Side-chain variants of a minibinder against a Xenorhabdus tail fiber assembly protein

The target is a tail fiber assembly protein from Xenorhabdus.

Target sequence: MNIYIDKNGFVDYQITPVPENLDNYLVVEVDDDIDLSDKIFDVQSGRFVIDIARLVRQSEREKQHRMSLASNSIAPLQYAVELDMATNKERDSLTEWKRYCVLLNRVDCSSAPDIDWPTAPE

Starting binder sequence: SVESRDGIYTVRFENLTLKQASRTAVYLRRLIEALKGDREIARLLEVVMRHMERVADAAEEAGRPSISGAPKLPGSENAFIVDEYLQYAISQQ

A model of the two together, with the target as the first chain:
């Protein structure tokens, strides 16, 4: 299949029909089953290389998403504790979620894709 | 929304905050992984997701608070299915 790479190096790797103005694209022919999901085209080497910057950004988004979900779980538990309405189970759950957030905050996304994500409480 | 011109389909997203765009991109990545049995839909969603990531990264660097985009997809009725997935993903964020 043909890969159409814009002047900024972004891959539009499946355009059907073919773009009318090919002057704005580099065209690279590849096998139909190639996996480019983590790749960017490096014009200087003429090769697809791992797009580390994109993987780091994806991991930063994942970390922020996990932090947001944790905050949603913590908020009602924290209110129960503050209002002296928490059960022992709720206090234990709050402690587990807080530990998870501490570990999650320490995740270094610059080591993507080799990231050891902590396991969220149940 | 979808617009069609000469067999080229455009799938549009408008006025997303950077937070909405980030959450939508996370959702789309997970959806693409779940759709591994429908490779054409997954490929088209990846085009949309990559475009959203690029526009959001550019907006963040420029200090802009929101983004819009209209990536072009290869001609097919699958563009309408892709738009349905996209608009649902946005609505959940």
């Amino acid at each position: 299949m043909n890969i159409y790479i814009d002047k900024n190096g972004f891959v539009d790797y499946q355009i059907t029909p073919v773009p009318e103005n090919l002057d704005n694209y580099l065209v690279v022919e590849v096998d139909d089953d190639i996996d480019l999901s983590d790749k960017i085209f490096d014009v200087q080497s003429g090769r697809f290389v791992i797009d580390i910057a994109r993987l780091v950004r994806q991991s930063e988004r994942e970390k922020q998403h996990r932090m947001s979900l944790a905050s949603n779980s913590i908020a009602p538990l924290q209110y129960a504790v503050e209002l002296d309405m928490a059960t022992n189970k709720e206090r234990d759950s709050l402690t587990e979620w807080k530990r998870y957030c501490v570990l999650l905050n320490r995740v270094d996304c610059s080591s993507a894709p080799d990231i050891d994500w902590p396991t969220a409480p149940e | 929304s979808v617009e069609s011109r000469d067999g080229i389909y455009t799938v549009r997203f408008e006025n997303l905050t950077l937070k909405q765009a980030s959450r939508t991109a996370v959702y789309l990545r997970r959806l693409i992984e779940a759709l591994k049995g429908d490779r054409e839909i997954a490929r088209l969603l990846e085009v949309v997701m990559r475009h959203m990531e690029r526009v959001a990264d550019a907006a963040e660097e420029a200090g802009r608070p929101s983004i819009s985009g209209a990536p072009k997809l290869p001609g097919s009725e699958n563009a309408f299915i892709v738009d349905e997935y996209l608009q649902y993903a946005i609505s959940q964020q």

All structures and effects described here come from computation, and none was measured in an experiment.

Round 1 makes the change Arg23Leu in the binder's first helix, where the arginine forms a hydrogen bond with target Ser68. The change is predicted to weaken binding, and the starting design is kept. The variant cannot be placed reliably on the target, but a leucine side chain cannot form hydrogen bonds, which may account for the loss.

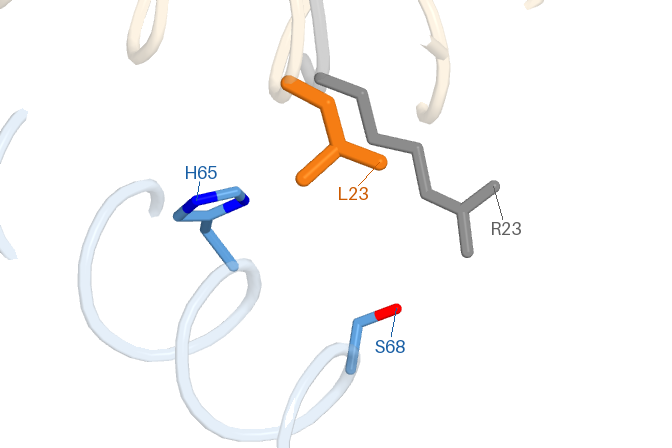
Arg23Leu is shown with the old side chain in gray, the new one in orange, and target His65 and Ser68 in blue. These views use one predicted model apiece and draw its polar contacts as dashes; the text counts only contacts that most of the models share.

Round 2 tests Ile8Asp in the binder's second strand, where the isoleucine rests against target Pro17. Predicted binding weakens, and the change is dropped. No dependable model of the complex emerges, though a small, charged side chain is plausibly a poor partner for the nonpolar proline ring.

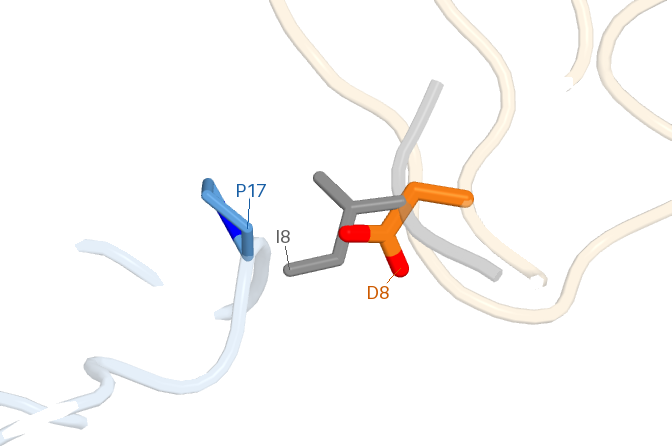
Ile8Asp is shown with target Pro17.

In round 3, Glu53Asn replaces a second-helix glutamate that forms salt bridges with target Arg54 and Arg61 and lies against the latter. This is predicted to weaken binding, so the glutamate stays. The new contacts are uncertain, but asparagine is shorter and neutral, and probably gives up the attraction to these arginines.

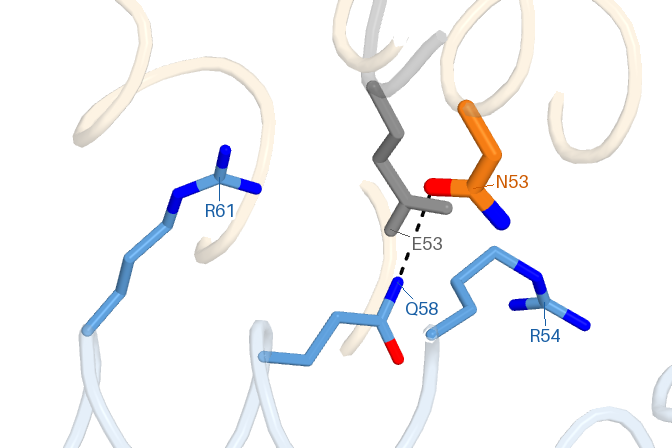
Glu53Asn is shown with target Arg54, Gln58 and Arg61.

Round 4 combines Arg29Asp and Asp38Asn. Binder Arg29, in the first helix, leans on target Gln58, while binder Asp38 lies in a loop with no lasting target contact. The pair is predicted to weaken binding greatly and is discarded. With no trustworthy bound structure and neither change tested alone, the loss cannot be assigned to either.

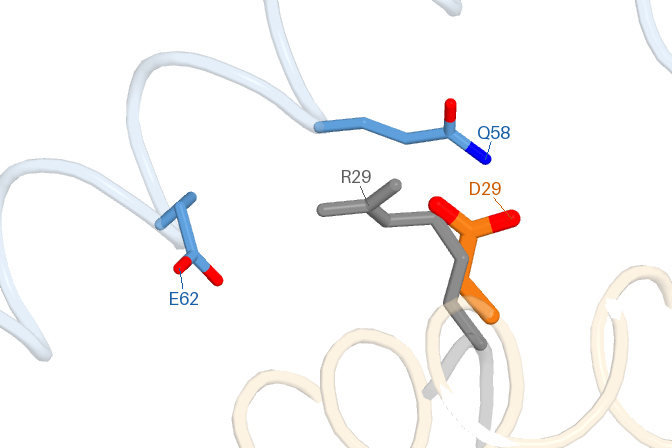
Arg29Asp is shown with target Gln58 and Glu62.

Round 5 pairs Ile8Phe, at the strand position touching target Pro17, with Glu53Tyr, at the helix position bridging target Arg54 and Arg61. Much weaker binding is predicted, and neither change is kept. How this variant would sit is unresolved. The lost negative charge and the bulk of the aromatic rings could each contribute.

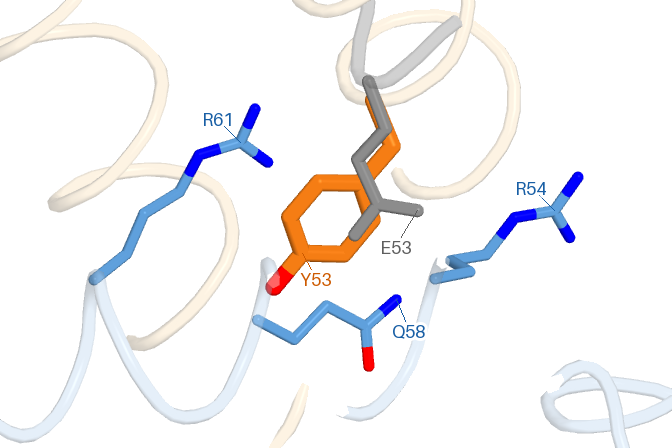
Glu53Tyr is shown with target Arg54, Gln58 and Arg61.

Round 6 introduces Glu46Arg in the second helix, where the glutamate contacts target Ser37. The change is predicted to weaken binding sharply and is set aside. The modelled complex is too uncertain to interpret, although a long, positive side chain may be unwelcome near target Arg54.

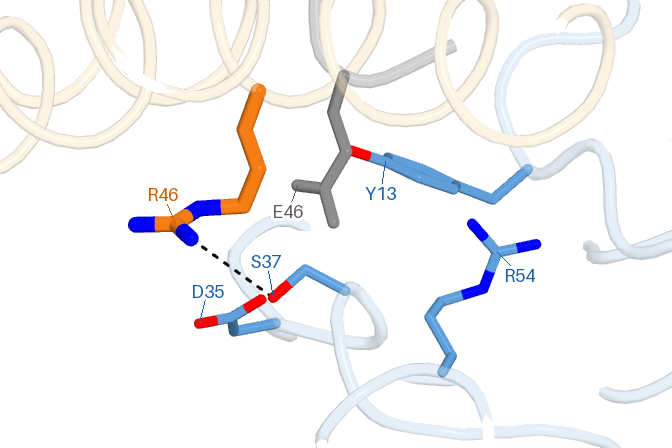
Glu46Arg is shown with target Tyr13, Asp35, Ser37 and Arg54.

Round 7 makes Arg30Lys and Arg50Asp together. Binder Arg30, in the first helix, forms a salt bridge with target Glu62 close to target Arg66. Binder Arg50, in the second, hydrogen-bonds to the target backbone at Leu36 and Ser37 and lies against the like-charged target Arg54. The combination is predicted to weaken binding and is not retained. No reliable placement results. Aspartate could not donate the same backbone hydrogen bonds, but this round does not separate the two changes.

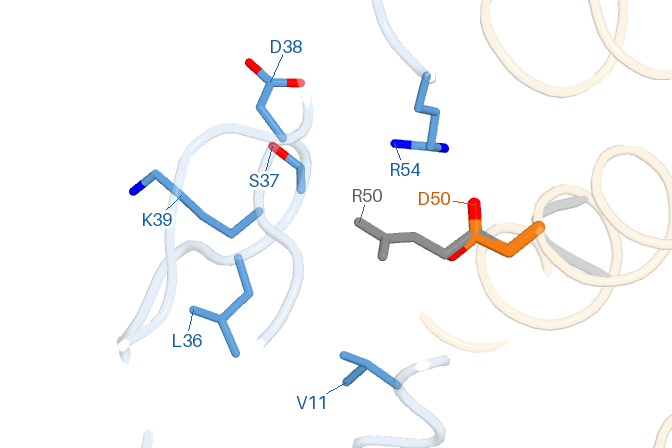
Arg50Asp, superimposed on the earlier design's pose, is shown with target Leu36, Ser37, Asp38, Lys39 and Arg54.

In round 8, Arg30Leu puts a nonpolar residue in place of the arginine paired with target Glu62. Predicted binding falls steeply, and the arginine remains. The variant's bound arrangement is unclear, but losing the salt bridge is a likely cause.

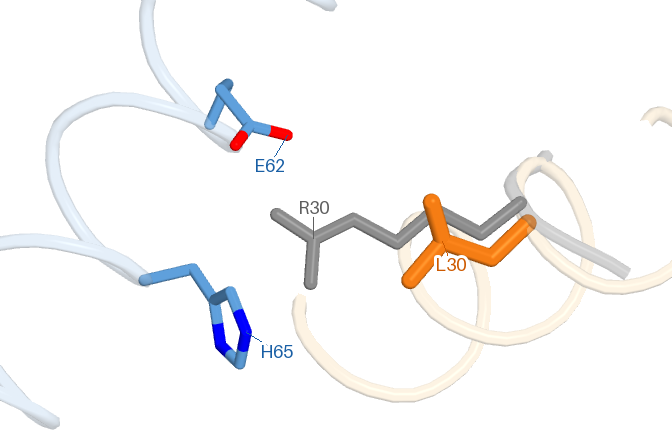
Arg30Leu, superimposed on the earlier design's pose, is shown with target Glu62 and His65.

Round 9 tests Arg30Lys alone, again replacing the partner of target Glu62. It is predicted to weaken binding greatly, leaving the starting sequence as the best design so far. No dependable structure is available, but positive charge alone seems insufficient, and arginine's reach or its broad guanidinium group may matter. The milder loss in round 7 also means that Arg50Asp cannot simply be blamed for that result.

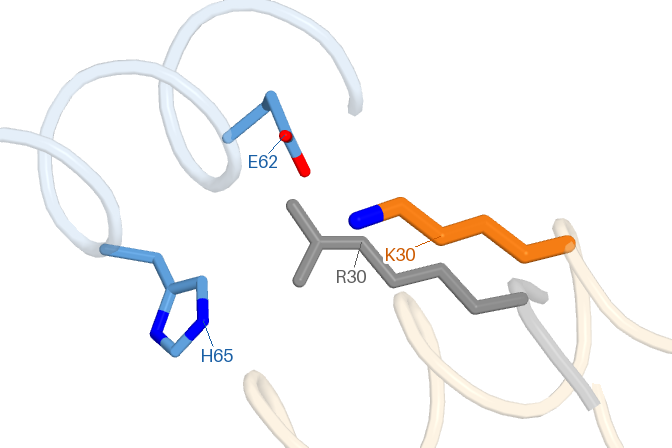
Arg30Lys is shown with target Glu62 and His65.

Round 10 makes Pro74Asn in a binder loop, where the proline touches target Thr16. The change is predicted to strengthen binding and is carried forward. Asn74 forms a main-chain hydrogen bond with the backbone of target Ile15 and lies along target Ile15, Thr16 and Pro17. Binder Val47 also gains contact with that isoleucine. Proline lacks an amide hydrogen and restricts the backbone, so replacing it probably lets the two loops pair more closely.

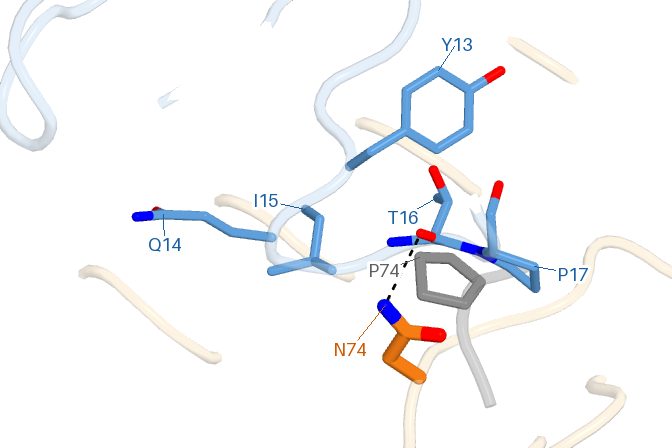
Pro74Asn is shown with target Tyr13, Gln14, Ile15, Thr16 and Pro17.

Round 11 tests Leu73Phe at the neighboring loop position, where the leucine only grazes target Ile15. Relative to the best design so far, binding is predicted to weaken, so the leucine is kept. The phenylalanine makes only glancing contact with target Ile15 and Pro17, and these contacts do not explain the loss.

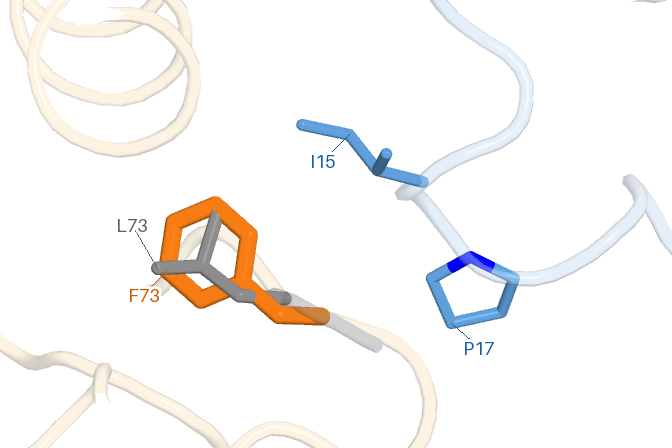
Leu73Phe is shown with target Ile15 and Pro17.

In round 12, Ala56Leu enlarges a second-helix residue that has no consistent contact with the target. This is predicted to strengthen binding greatly, and the variant becomes the best design so far. Leu56 settles against target Arg61, probably covering the nonpolar part of a side chain that alanine could not reach. Elsewhere, binder Arg23 and Tyr27 come to rest on target His65, the tyrosine also forming a hydrogen bond to it, while binder Arg39 loses its hydrogen bond to the backbone of target Asp33.

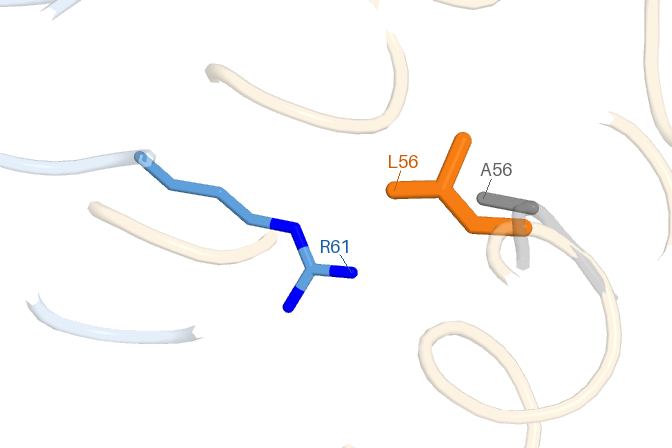
Ala56Leu is shown with target Arg61.

Round 13 combines Val26Tyr and Leu73Ser. Binder Val26, in the first helix, nestles among target Arg61, Glu62 and His65, while binder Leu73 now brushes target Thr16 and Pro17. A large drop in binding is predicted, and both changes are dropped. Tyr26 still meets target Glu62 and His65 but not Arg61, and Ser73 skims target Thr16. Binder Arg43 loses its hydrogen bond to the backbone of target Ile34, and binder Glu46 its salt bridge with target Arg54. The tyrosine may be too large and displace the binder, although its effect is not isolated.

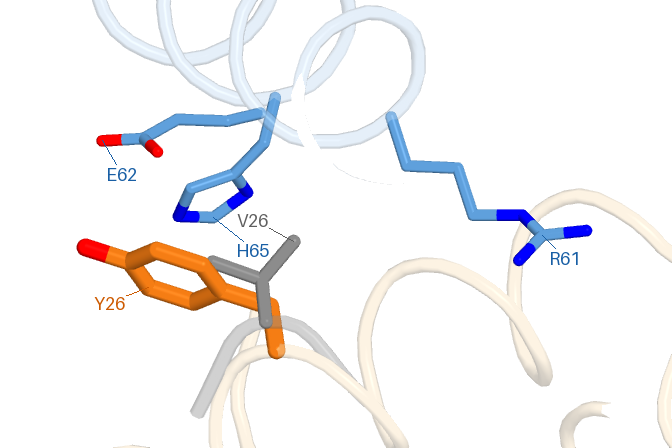
Val26Tyr is shown with target Arg61, Glu62 and His65.

Round 14 pairs Arg30Asp with Arg43Ala. Binder Arg30 bridges to target Glu62, and binder Arg43, in the second helix, touches target Met1 and hydrogen-bonds to the target backbone at Asp32 and Ile34. Together the changes are predicted to weaken binding severely, and neither is adopted. Asp30 puts a negative charge beside target Glu62, and Ala43 has only faint contact with target Tyr13. Binder Tyr27 and Arg29 also lose their respective contacts with target His65 and Gln58. Charge repulsion and the missing backbone bonds may both contribute.

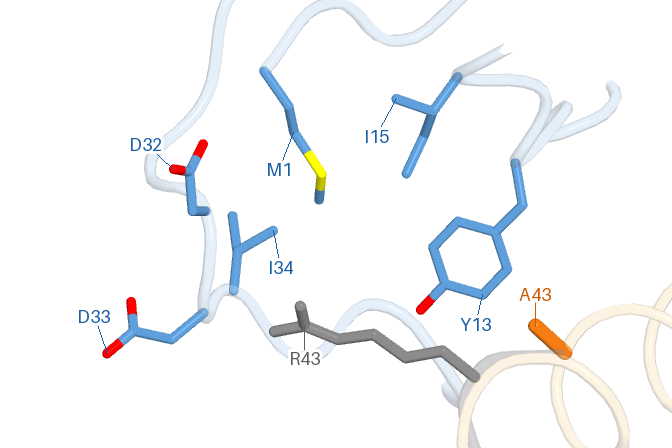
Arg43Ala is shown with target Met1, Tyr13, Ile15, Asp32, Asp33 and Ile34.

Round 15 makes Asp57Tyr in the second helix, where the aspartate lies against target Arg57 and forms salt bridges with it and with target Arg61. Predicted binding is essentially unchanged, and the aspartate is retained. Tyr57 stays against target Arg57 without the salt bridges, while binder Ser22 parts from target Arg61 and binder Arg43 from target Met1. Contact between the ring and the arginine may offset these losses.

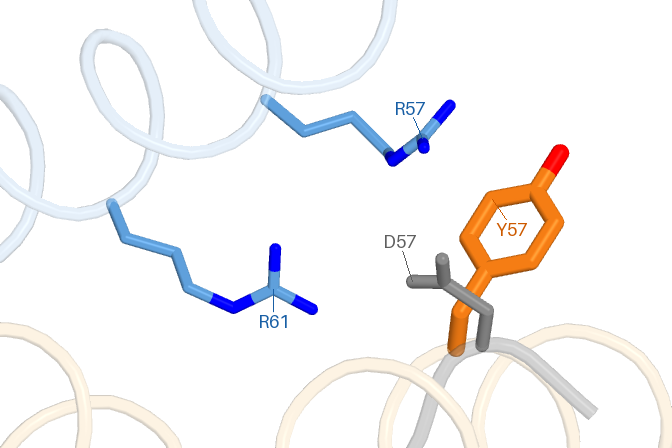
Asp57Tyr is shown with target Arg57 and Arg61.

In round 16, Tyr27Gln replaces the first-helix tyrosine that both touches and hydrogen-bonds to target His65. Binding is predicted to stay about the same, and the change is not carried forward. Gln27 keeps the hydrogen bond, which suggests that the ring is dispensable. The contacts of binder Ser22 with target Arg61 and binder Arg43 with target Met1 again disappear, apparently at little cost.

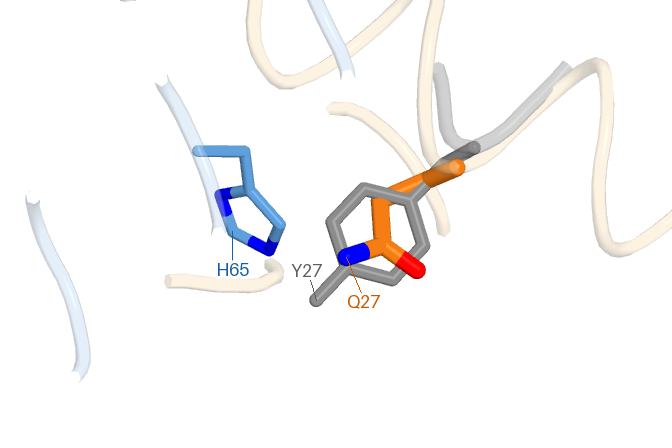
Tyr27Gln is shown with target His65.

Round 17 makes Arg23Asn and Ile32Arg, both in the first helix. Binder Arg23 now lies against target His65, whereas binder Ile32 has no persistent target contact. The pair is predicted to strengthen binding, and both changes enter the best design so far. Asn23 keeps the contact with target His65 and adds a hydrogen bond to it. Arg32 forms a salt bridge with target Asp38, despite lying near target Arg54. Binder Arg43 also reaches target Ile15, and binder Asn74 gains hydrogen bonds to the target backbone at Tyr13 and Thr16. The added polar contacts plausibly explain the gain, but neither change can be credited alone.

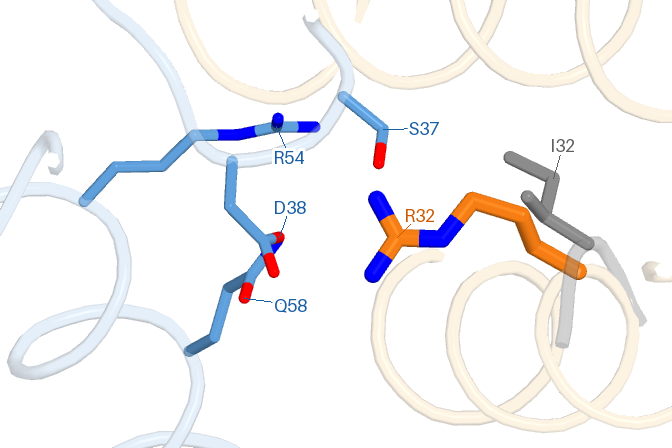
Ile32Arg is shown with target Ser37, Asp38, Arg54 and Gln58.

Round 18 tests Arg50Glu. The binder arginine now rests against target Phe10 and the like-charged Arg54, and hydrogen-bonds to the target backbone at Leu36, Ser37 and Lys39. The change is predicted to weaken binding and is discarded. Glu50 forms a salt bridge with target Arg54 but gives up the backbone bonds and the phenylalanine contact. Binder Glu46 leaves target Ser37 and lies near the like-charged target Asp38, binder Asn74 loses its bond to target Tyr13, and binder Arg29 trades a salt bridge with target Glu62 for a hydrogen bond to target Gln58. In this design, the new charge pair seems to be worth less than the contacts it displaces.

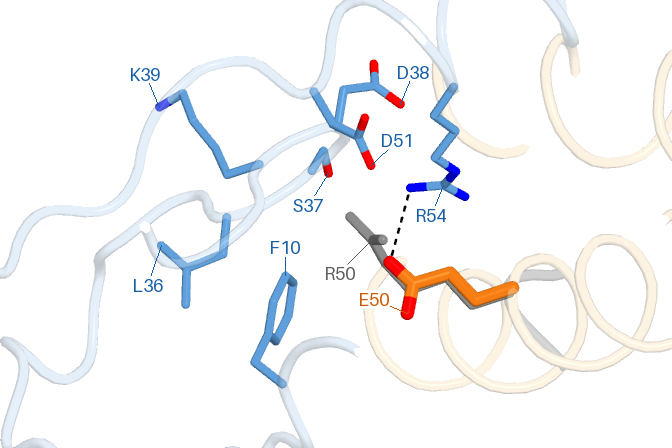
Arg50Glu is shown with target Phe10, Leu36, Ser37, Asp38, Lys39 and Arg54.

The best design overall is that of round 17. It carries Arg23Asn, Ile32Arg, Ala56Leu and Pro74Asn, has a confidently modelled interface, and is predicted to bind much more strongly than the starting design.

Final binder sequence: SVESRDGIYTVRFENLTLKQASNTAVYLRRLREALKGDREIARLLEVVMRHMERVLDAAEEAGRPSISGAPKLNGSENAFIVDEYLQYAISQQ

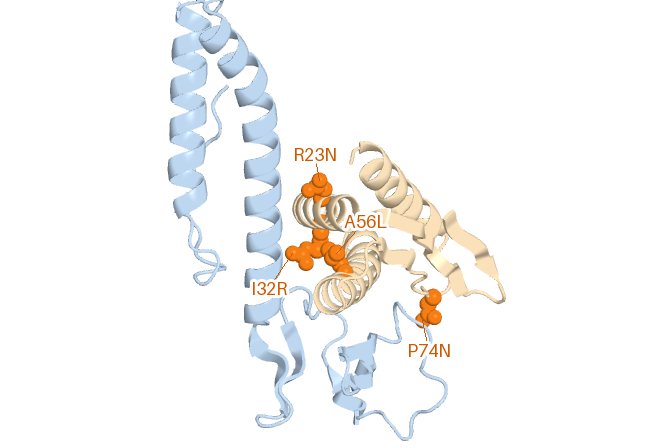
The final complex is shown with the target in pale blue, the binder in pale orange, and the side chains that differ from the start as orange spheres.

Along the target's helix, the predictions favor complementary charges around well-fitted nonpolar contacts. These include arginine at binder position 30 facing target Glu62, glutamates at binder positions 46 and 53 near target Arg54, and leucine at binder position 56 against target Arg61, with a compact valine at position 26. Side chains able to hydrogen-bond suit binder positions 23 and 27 near target His65, and binder position 57 accepts either aspartate or tyrosine.

Against the target's loops, the predictions favor a residue such as asparagine at binder position 74, whose backbone can pair with target Ile15, and isoleucine at binder position 8 against target Pro17. Arginines at binder positions 43 and 50 supply hydrogen bonds to the target backbone, and binder Arg32 facing target Asp38 is favored at least in combination with binder Asn23. The single changes they disfavor in the binder are leucine at 23, leucine or even lysine at 30, aspartate at 8, asparagine at 53, phenylalanine at 73, and the charge reversals Glu46Arg and Arg50Glu. A bulky ring at position 26 is also suspect, although that evidence comes from a combined change.